User: What chemical problem does this site on the DUF2190 domain-containing protein pose for an 83-residue minibinder?
Target sequence: MAQQKPFTWYQQGMAPGFPGMKANTTADVVDSFACEGGVNPGEPVVRGTDPEHQAKKAAASGKPIGIALHIHKEPPESDTEAYFPDGYSLSILTSGDVWVTAGGDVAAGDPVAYNTTKGFVKGTETTPSGNMFLTSGEANDVVRVRIRNAAAITVTAGE
Starting binder: SRLERIVKREFKELESKPGVPMSLLAFARMVSKYVIRNELSAEEIRRIMESEEFKEKMREFLSKEDIEILEEFLEEIIEELEQ

A model of the two together, with the target as the first chain:
Amino acid sequence: MAQQKPFTWYQQGMAPGFPGMKANTTADVVDSFACEGGVNPGEPVVRGTDPEHQAKKAAASGKPIGIALHIHKEPPESDTEAYFPDGYSLSILTSGDVWVTAGGDVAAGDPVAYNTTKGFVKGTETTPSGNMFLTSGEANDVVRVRIRNAAAITVTAGE
Amino acid sequence: SRLERIVKREFKELESKPGVPMSLLAFARMVSKYVIRNELSAEEIRRIMESEEFKEKMREFLSKEDIEILEEFLEEIIEELEQ
């Protein structure tokens, strides 16, 4: 039995993913849209002004089409700038597994909802949508979610 | 433990600041849990902060402003551990 050398790469030892990272645990569907306004990785998005080609961050009562995926790019200068600025090309996970930020206590199997200032939270739907948390966590943990019906993600305004 | 108390107190202070983005809190929480679970020393935390791999991850997911805030968070933990 050979011992693995310790990684200096702490990410694999700290957490299995970051917000907006696609989990390679099932087949997925990814669609491209142009960003309208600003969008951050791991956020749910809705169709924009040109609904065939644009997507924007979800607001309360919107019907999401999917989750914006992270890609390697130069980061913004300040935290007031979105990671994906207006006009940028987005990869949107419309079905599949993705890492996201939990906005409170969540457990594997819980229904999925989103709070615009806190992140992904336990939803209240009683009719199964196919969406569920795949891992458990607390506020600010990165957790894995399965998306099968993005429009069923309830988005509530935070503040 | 003393490490756990220091890290959790510093994280609470970070979480309470207005305007802190979710991505920064998620990153800080991931680091905090790693530090506590592996019982890292101040020297080991400093080595992580100086590593190119950690720096590359910060640049990949955080703004430059948020990187400064995260580094301050970790420096406060190191400073308290060294007292």
């Amino acid at each position: 039995m050979a011992q693995q050398k310790p990684f200096t790469w702490y990410q694999q030892g700290m957490a299995p993913g970051f917000p907006g990272m696609k989990a390679n645990t099932t087949a997925d569907v990814v669609d491209s849209f142009a960003c309208e306004g600003g969008v951050n990785p791991g956020e749910p998005v809705v169709r924009g002004t040109d609904p065939e080609h644009q997507a924007k961050k979800a607001a309360a009562s919107g019907k999401p089409i999917g989750i914006a995926l992270h890609i390697h790019k130069e980061p913004p200068e300040s935290d007031t700038e979105a990671y994906f600025p207006d006009g940028y090309s987005l990869s949107i996970l419309t079905s599949g597994d993705v890492w996201v930020t939990a906005g409170g206590d969540v457990a594997a199997g819980d229904p999925v909802a989103y709070n615009t200032t806190k992140g992904f939270v336990k939803g209240t739907e009683t009719t199964p949508s196919g969406n569920m948390f795949l891992t458990s966590g607390e506020a600010n943990d990165v957790v894995r979610v399965r998306i099968r019906n993005a429009a069923a993600i309830t988005v509530t305004a935070g503040e | 433990s003393r490490l756990e108390r220091i890290v959790k107190r510093e994280f609470k202070e970070l979480e309470s600041k207005p305007g802190v983005p979710m991505s920064l809190l998620a990153f800080a929480r991931m680091v905090s849990k790693y530090v506590i679970r592996n019982e890292l020393s101040a020297e080991e935390i400093r080595r992580i902060m100086e590593s190119e791999e950690f720096k590359e991850k910060m640049r990949e997911f955080l703004s430059k402003e948020d990187i400064e805030i995260l580094e301050e968070f970790l420096e406060e933990i190191i400073e308290e551990l060294e007292q």

Expert: The binder must cover a largely loop-built surface that mixes nonpolar groups, histidines and acidic side chains. Burying the first is generally favorable, while the polar groups need partners to replace water. All structures here, and all gains, losses and ties, come from computation rather than measurement.

User: Say whether the binder mutation E60→R raises binding.

Expert: It doesn't; predicted binding falls. In helix 4, E60 hydrogen-bonds to target H72 and, through backbone, to target Y83. Arginine loses both bonds, though it lies against target H70 and H72 and makes a backbone hydrogen bond with H70. These histidines may prefer an acidic neighbor.

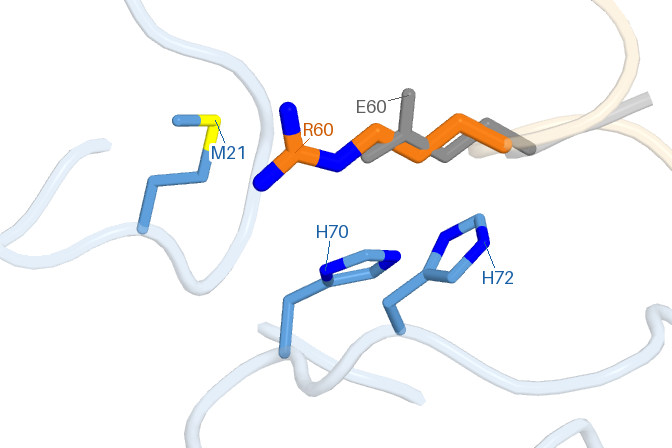
E60→R beside target H70 and H72, with the old side chain gray, the new one orange and target residues blue. Only one of the repeated predictions is pictured each time, with dashes for its possible hydrogen bonds; some don't hold up in repeat predictions, and the text doesn't count them.

User: Does F61→L make this a better binder?

Expert: No, a far worse one, by prediction. F61, also in helix 4, rests against target F18 and H70. The variant cannot be placed reliably, but smaller, nonaromatic leucine plausibly fits those rings poorly.

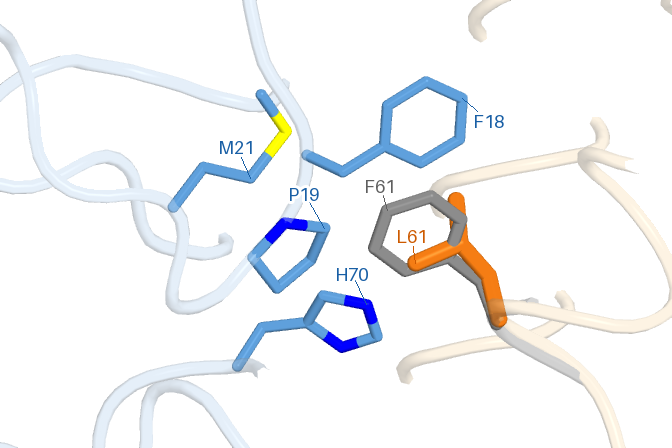
F61→L overlaid on the baseline pose, near target F18 and H70.

User: So if I introduce Y34→F, does binding go down?

Expert: Yes, predicted binding drops. Y34 in helix 2 covers target G13 and M14. Phenylalanine keeps M14 but trades G13 for target F7 and Q12, while binder M30 and V31 lose contacts with target A15 and M14, respectively. The hydroxyl may help position the ring.

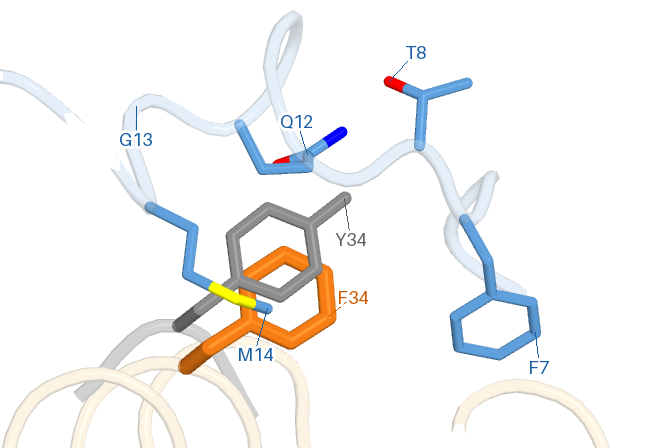
Y34→F beside target F7, Q12, G13 and M14.

User: What does Y34→M do to affinity?

Expert: It lowers predicted affinity sharply, leaving no trustworthy pose. Flexible methionine probably cannot reproduce tyrosine's flat face against target G13 and M14.

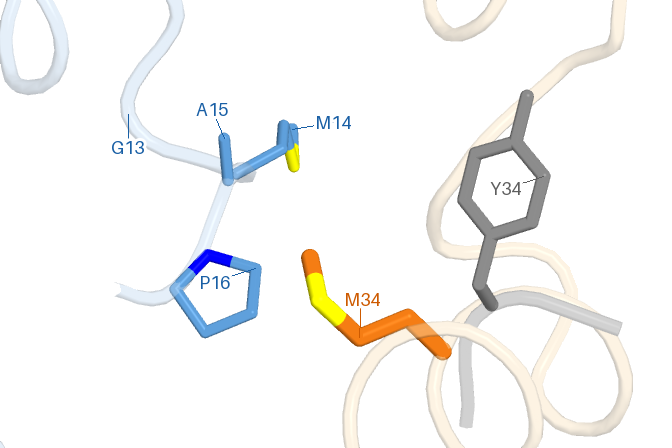
Y34→M near target G13, M14, A15 and P16.

User: How would you characterise the impact of L25→H on the bound state?

Expert: The modelled bound state is strongly destabilised. L25 in helix 2 leans on target N140. With the variant's placement uncertain, I can only infer that a rigid, polar ring fits there less well than leucine.

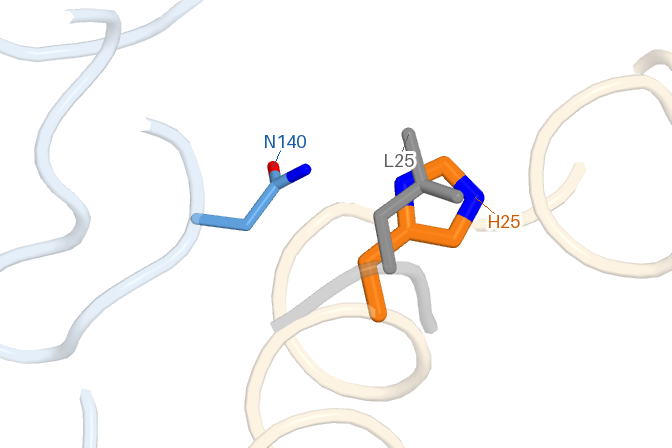
L25→H beside target N140.

User: Compare A26→H with the baseline: which binds more tightly?

Expert: The baseline, by a wide predicted margin. A26 in helix 2 only grazes target P19, T101, N140 and V142. Histidine yields no dependable pose, perhaps because that space is too small for a ring.

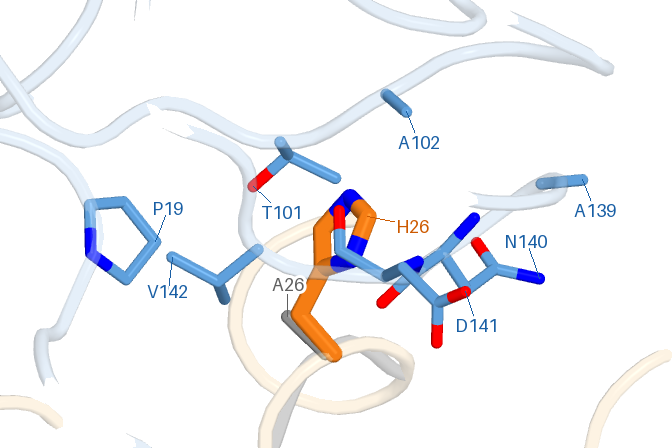
A26→H overlaid on the baseline pose, among target P19, T101, N140 and V142.

User: Say whether Y34→W raises binding.

Expert: It doesn't; predicted binding falls steeply, and the pose is unresolved. Tryptophan may be too bulky for tyrosine's place over target G13 and M14. Since phenylalanine also loses ground, aromaticity alone seems insufficient.

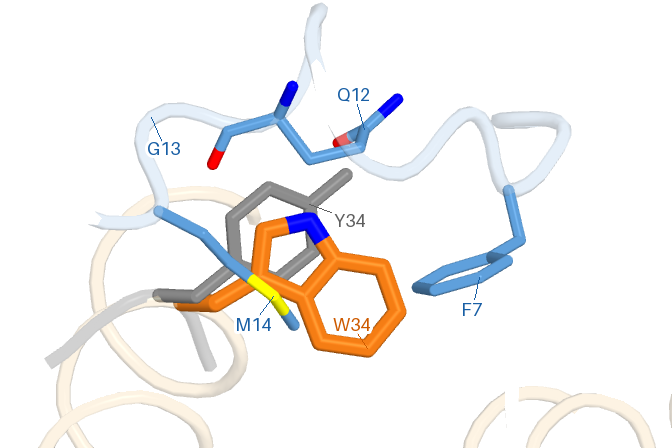
Y34→W near target F7, Q12, G13 and M14.

User: Does P21→N make this a better binder?

Expert: No, it is predicted to be worse. P21, in the loop before helix 2, sits against target D79, which asparagine hardly reaches. Binder K57, S63 and K64 also lose contacts with target Y10, S78 and E77, respectively. Proline's rigidity may help hold the wider arrangement.

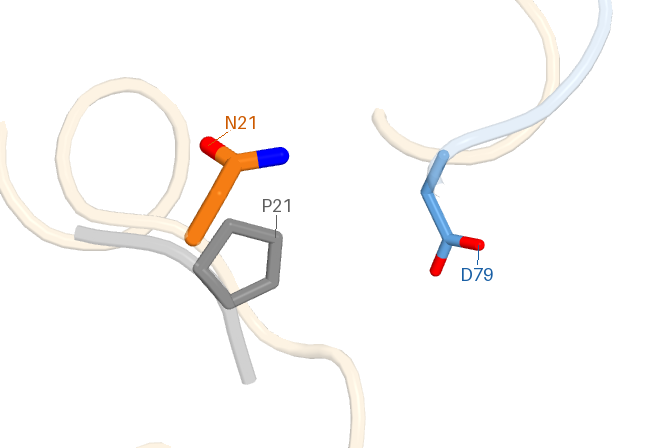
P21→N beside target D79.

User: So if I introduce A26→E, does binding go down?

Expert: Yes, heavily in the prediction, with no credible pose. Glutamate would put extra length and a charge into alanine's small space near target P19 and V142, probably at a cost in crowding and lost hydration.

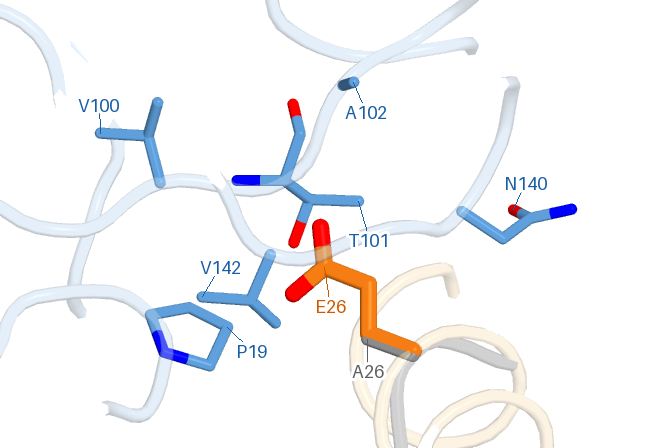
A26→E overlaid on the baseline pose, among target P19, T101, N140 and V142.

User: What does F11→Y do to affinity?

Expert: Nothing meaningful; predicted affinity holds steady. F11 in helix 1 touches target N140, and tyrosine hydrogen-bonds to it instead. That bond may merely replace one with water. The baseline keeps F11.

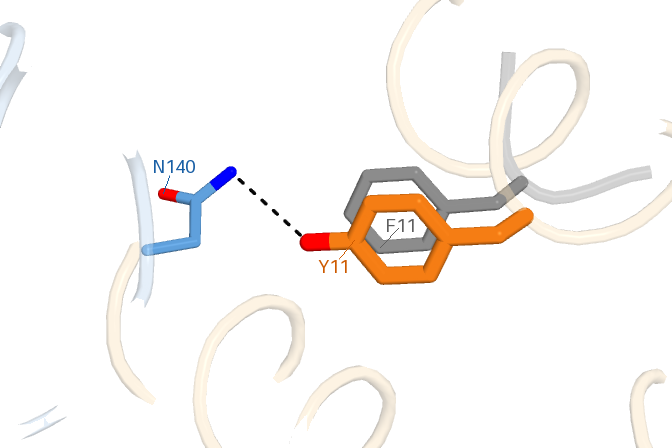
F11→Y beside target N140.

User: How would you characterise the impact of M22→L on the bound state?

Expert: The modelled bound state is stabilised, and this becomes the baseline. Both side chains lie against target K118 from helix 2. Binder E53 gains contact with target F7, while binder V31 leaves target M14 and binder E60 loses its hydrogen bond to target H72. These changes don't clearly explain the gain, though less flexible leucine may cost less to immobilise.

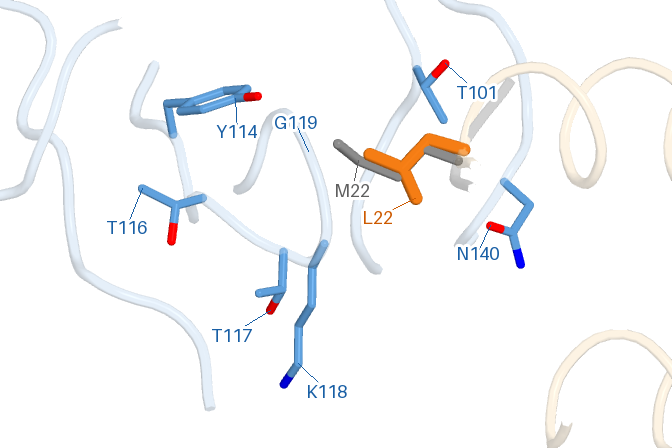
M22→L near target T117, K118 and G119.

User: Compare E60→R, now alongside L22, with the baseline: which binds more tightly?

Expert: The baseline, and the predicted gap is large. Arginine keeps contact with target H72, adds a hydrogen bond to it and swaps the backbone bond with target Y83 for one with H70. Elsewhere, binder R37 and K57 lose hydrogen bonds to target G13 and Y10, and binder Y34 shifts from target Q12 to W9. The local gain apparently fails to offset the wider disturbance.

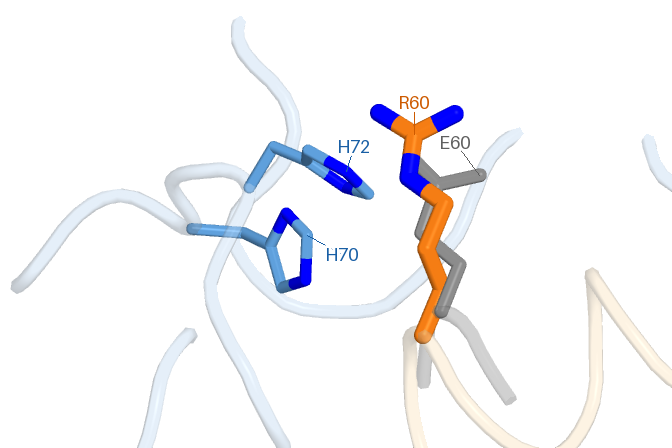
E60→R beside target H70 and H72.

User: Say whether E60→K raises binding.

Expert: It doesn't; predicted binding drops sharply, without a reliable pose. Like arginine, lysine reverses the charge beside target H72, which suggests a long, positive side chain is unsuitable here.

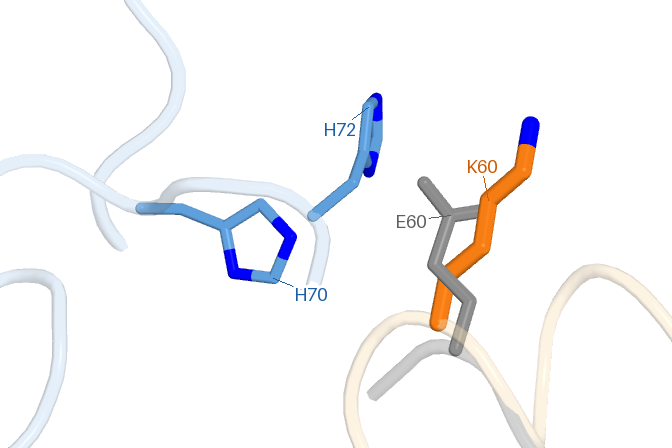
E60→K near target H70 and H72.

User: Does F61→L make the current baseline a better binder?

Expert: No, again a far worse one by prediction, with uncertain placement. Phenylalanine now contacts target M21 as well as F18 and H70, a cluster that leucine probably underfills.

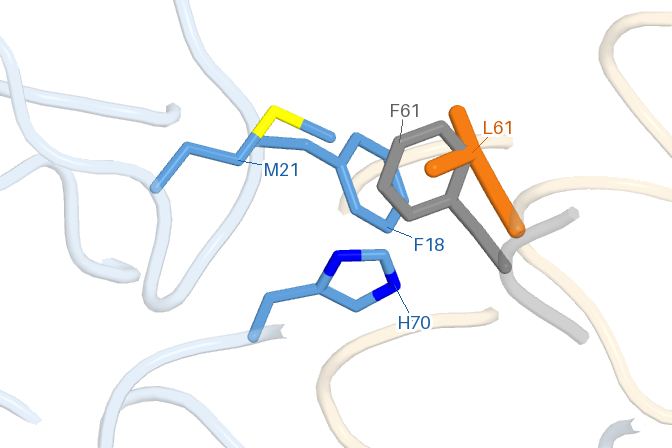
F61→L near target F18, M21 and H70.

User: So if I introduce P21→I, does binding go down?

Expert: Yes, predicted binding falls steeply, and no convincing pose emerges. Isoleucine could offer target D79 a nonpolar surface, as proline does, but like asparagine it lacks the ring that may shape the binder's loop.

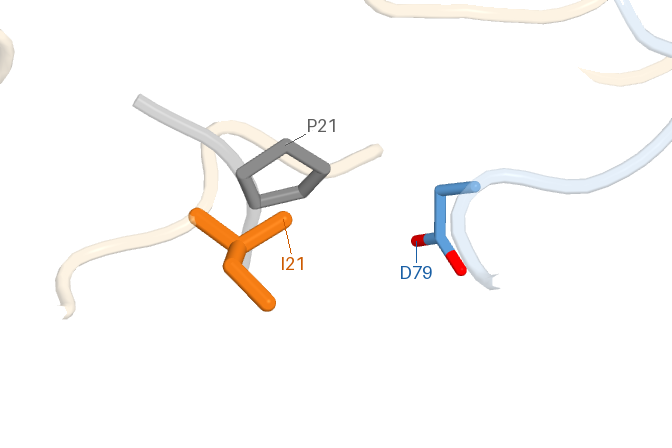
P21→I overlaid on the baseline pose, beside target D79.

User: What does A26→S do to affinity?

Expert: It raises predicted affinity and joins L22 in the baseline. Serine turns alanine's glancing contact with target T101 into a hydrogen bond, although binder K57 loses contact with target F18. Unlike histidine or glutamate, it seems small enough to fit while supplying a polar partner.

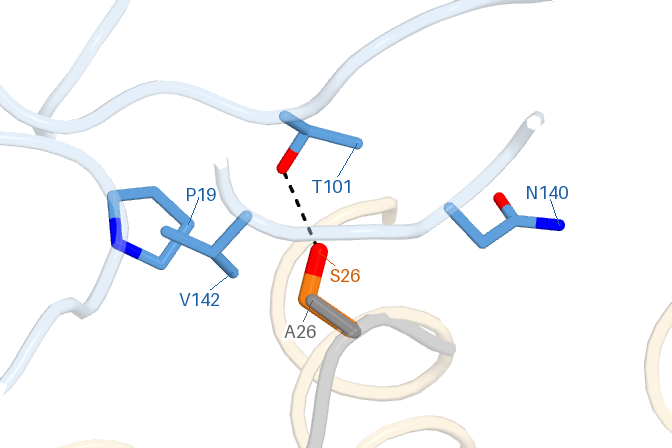
A26→S among target P19, T101, N140 and V142.

User: How would you characterise the impact of D66→S on the bound state?

Expert: The modelled bound state is stabilised, so this mutation is kept too. In helix 5, D66 puts a negative charge against target D79, whereas neutral serine hydrogen-bonds to it. Binder S63 also switches its bond from D79's backbone to its side chain, though contacts with target E77 and S78 are partly lost. Replacing repulsion with a hydrogen bond probably accounts for the gain.

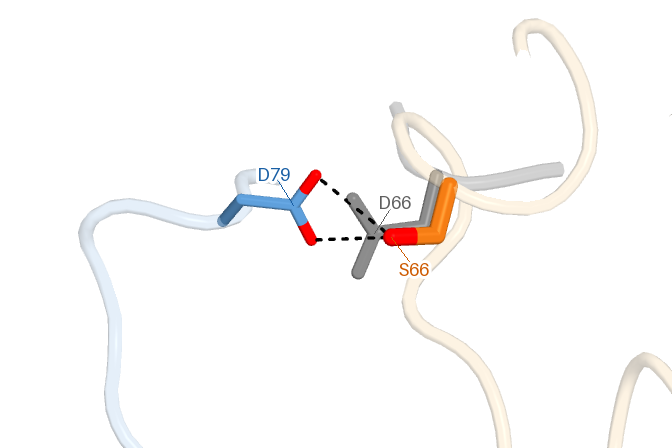
D66→S beside target D79.

User: Which design comes out best overall?

Expert: M22→L/A26→S/D66→S, which is predicted to bind far better than the start and has a confidently modelled interface.
Final binder: SRLERIVKREFKELESKPGVPLSLLSFARMVSKYVIRNELSAEEIRRIMESEEFKEKMREFLSKESIEILEEFLEEIIEELEQ

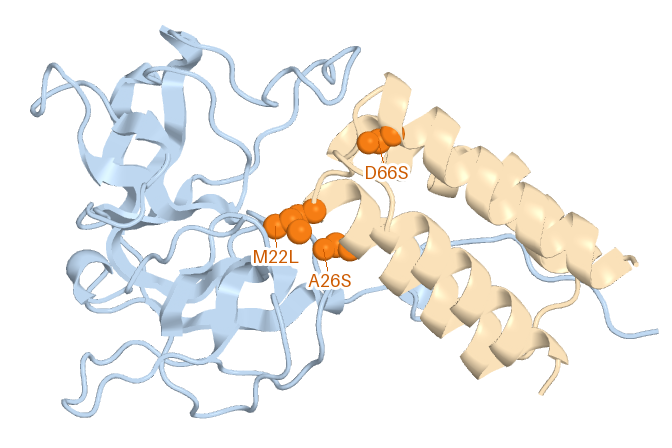
The final complex, with the target pale blue, the binder pale orange and side chains that differ from the start as orange spheres.

User: What does this target want from a binder?

Expert: The predictions favor phenylalanine at binder position 61 against target F18, M21 and H70, tyrosine at 34 over target M14, and glutamate at 60 beside the target's histidines. They favor proline at 21, leucine at 22 and 25, and small hydroxyl side chains at 26 and 66 to meet target T101 and D79. Position 11 accepts phenylalanine or tyrosine.

The final model also has binder R29 and K33 forming salt bridges with target D141, binder K64 pairing with target E74 and E77, and binder F27, M30 and F54 covering nonpolar surface, though no round tests these positions.

The predictions argue against bulk at 26, positive charge at 60, aspartate at 66, histidine at 25, and replacing the rings at 21, 34 or 61.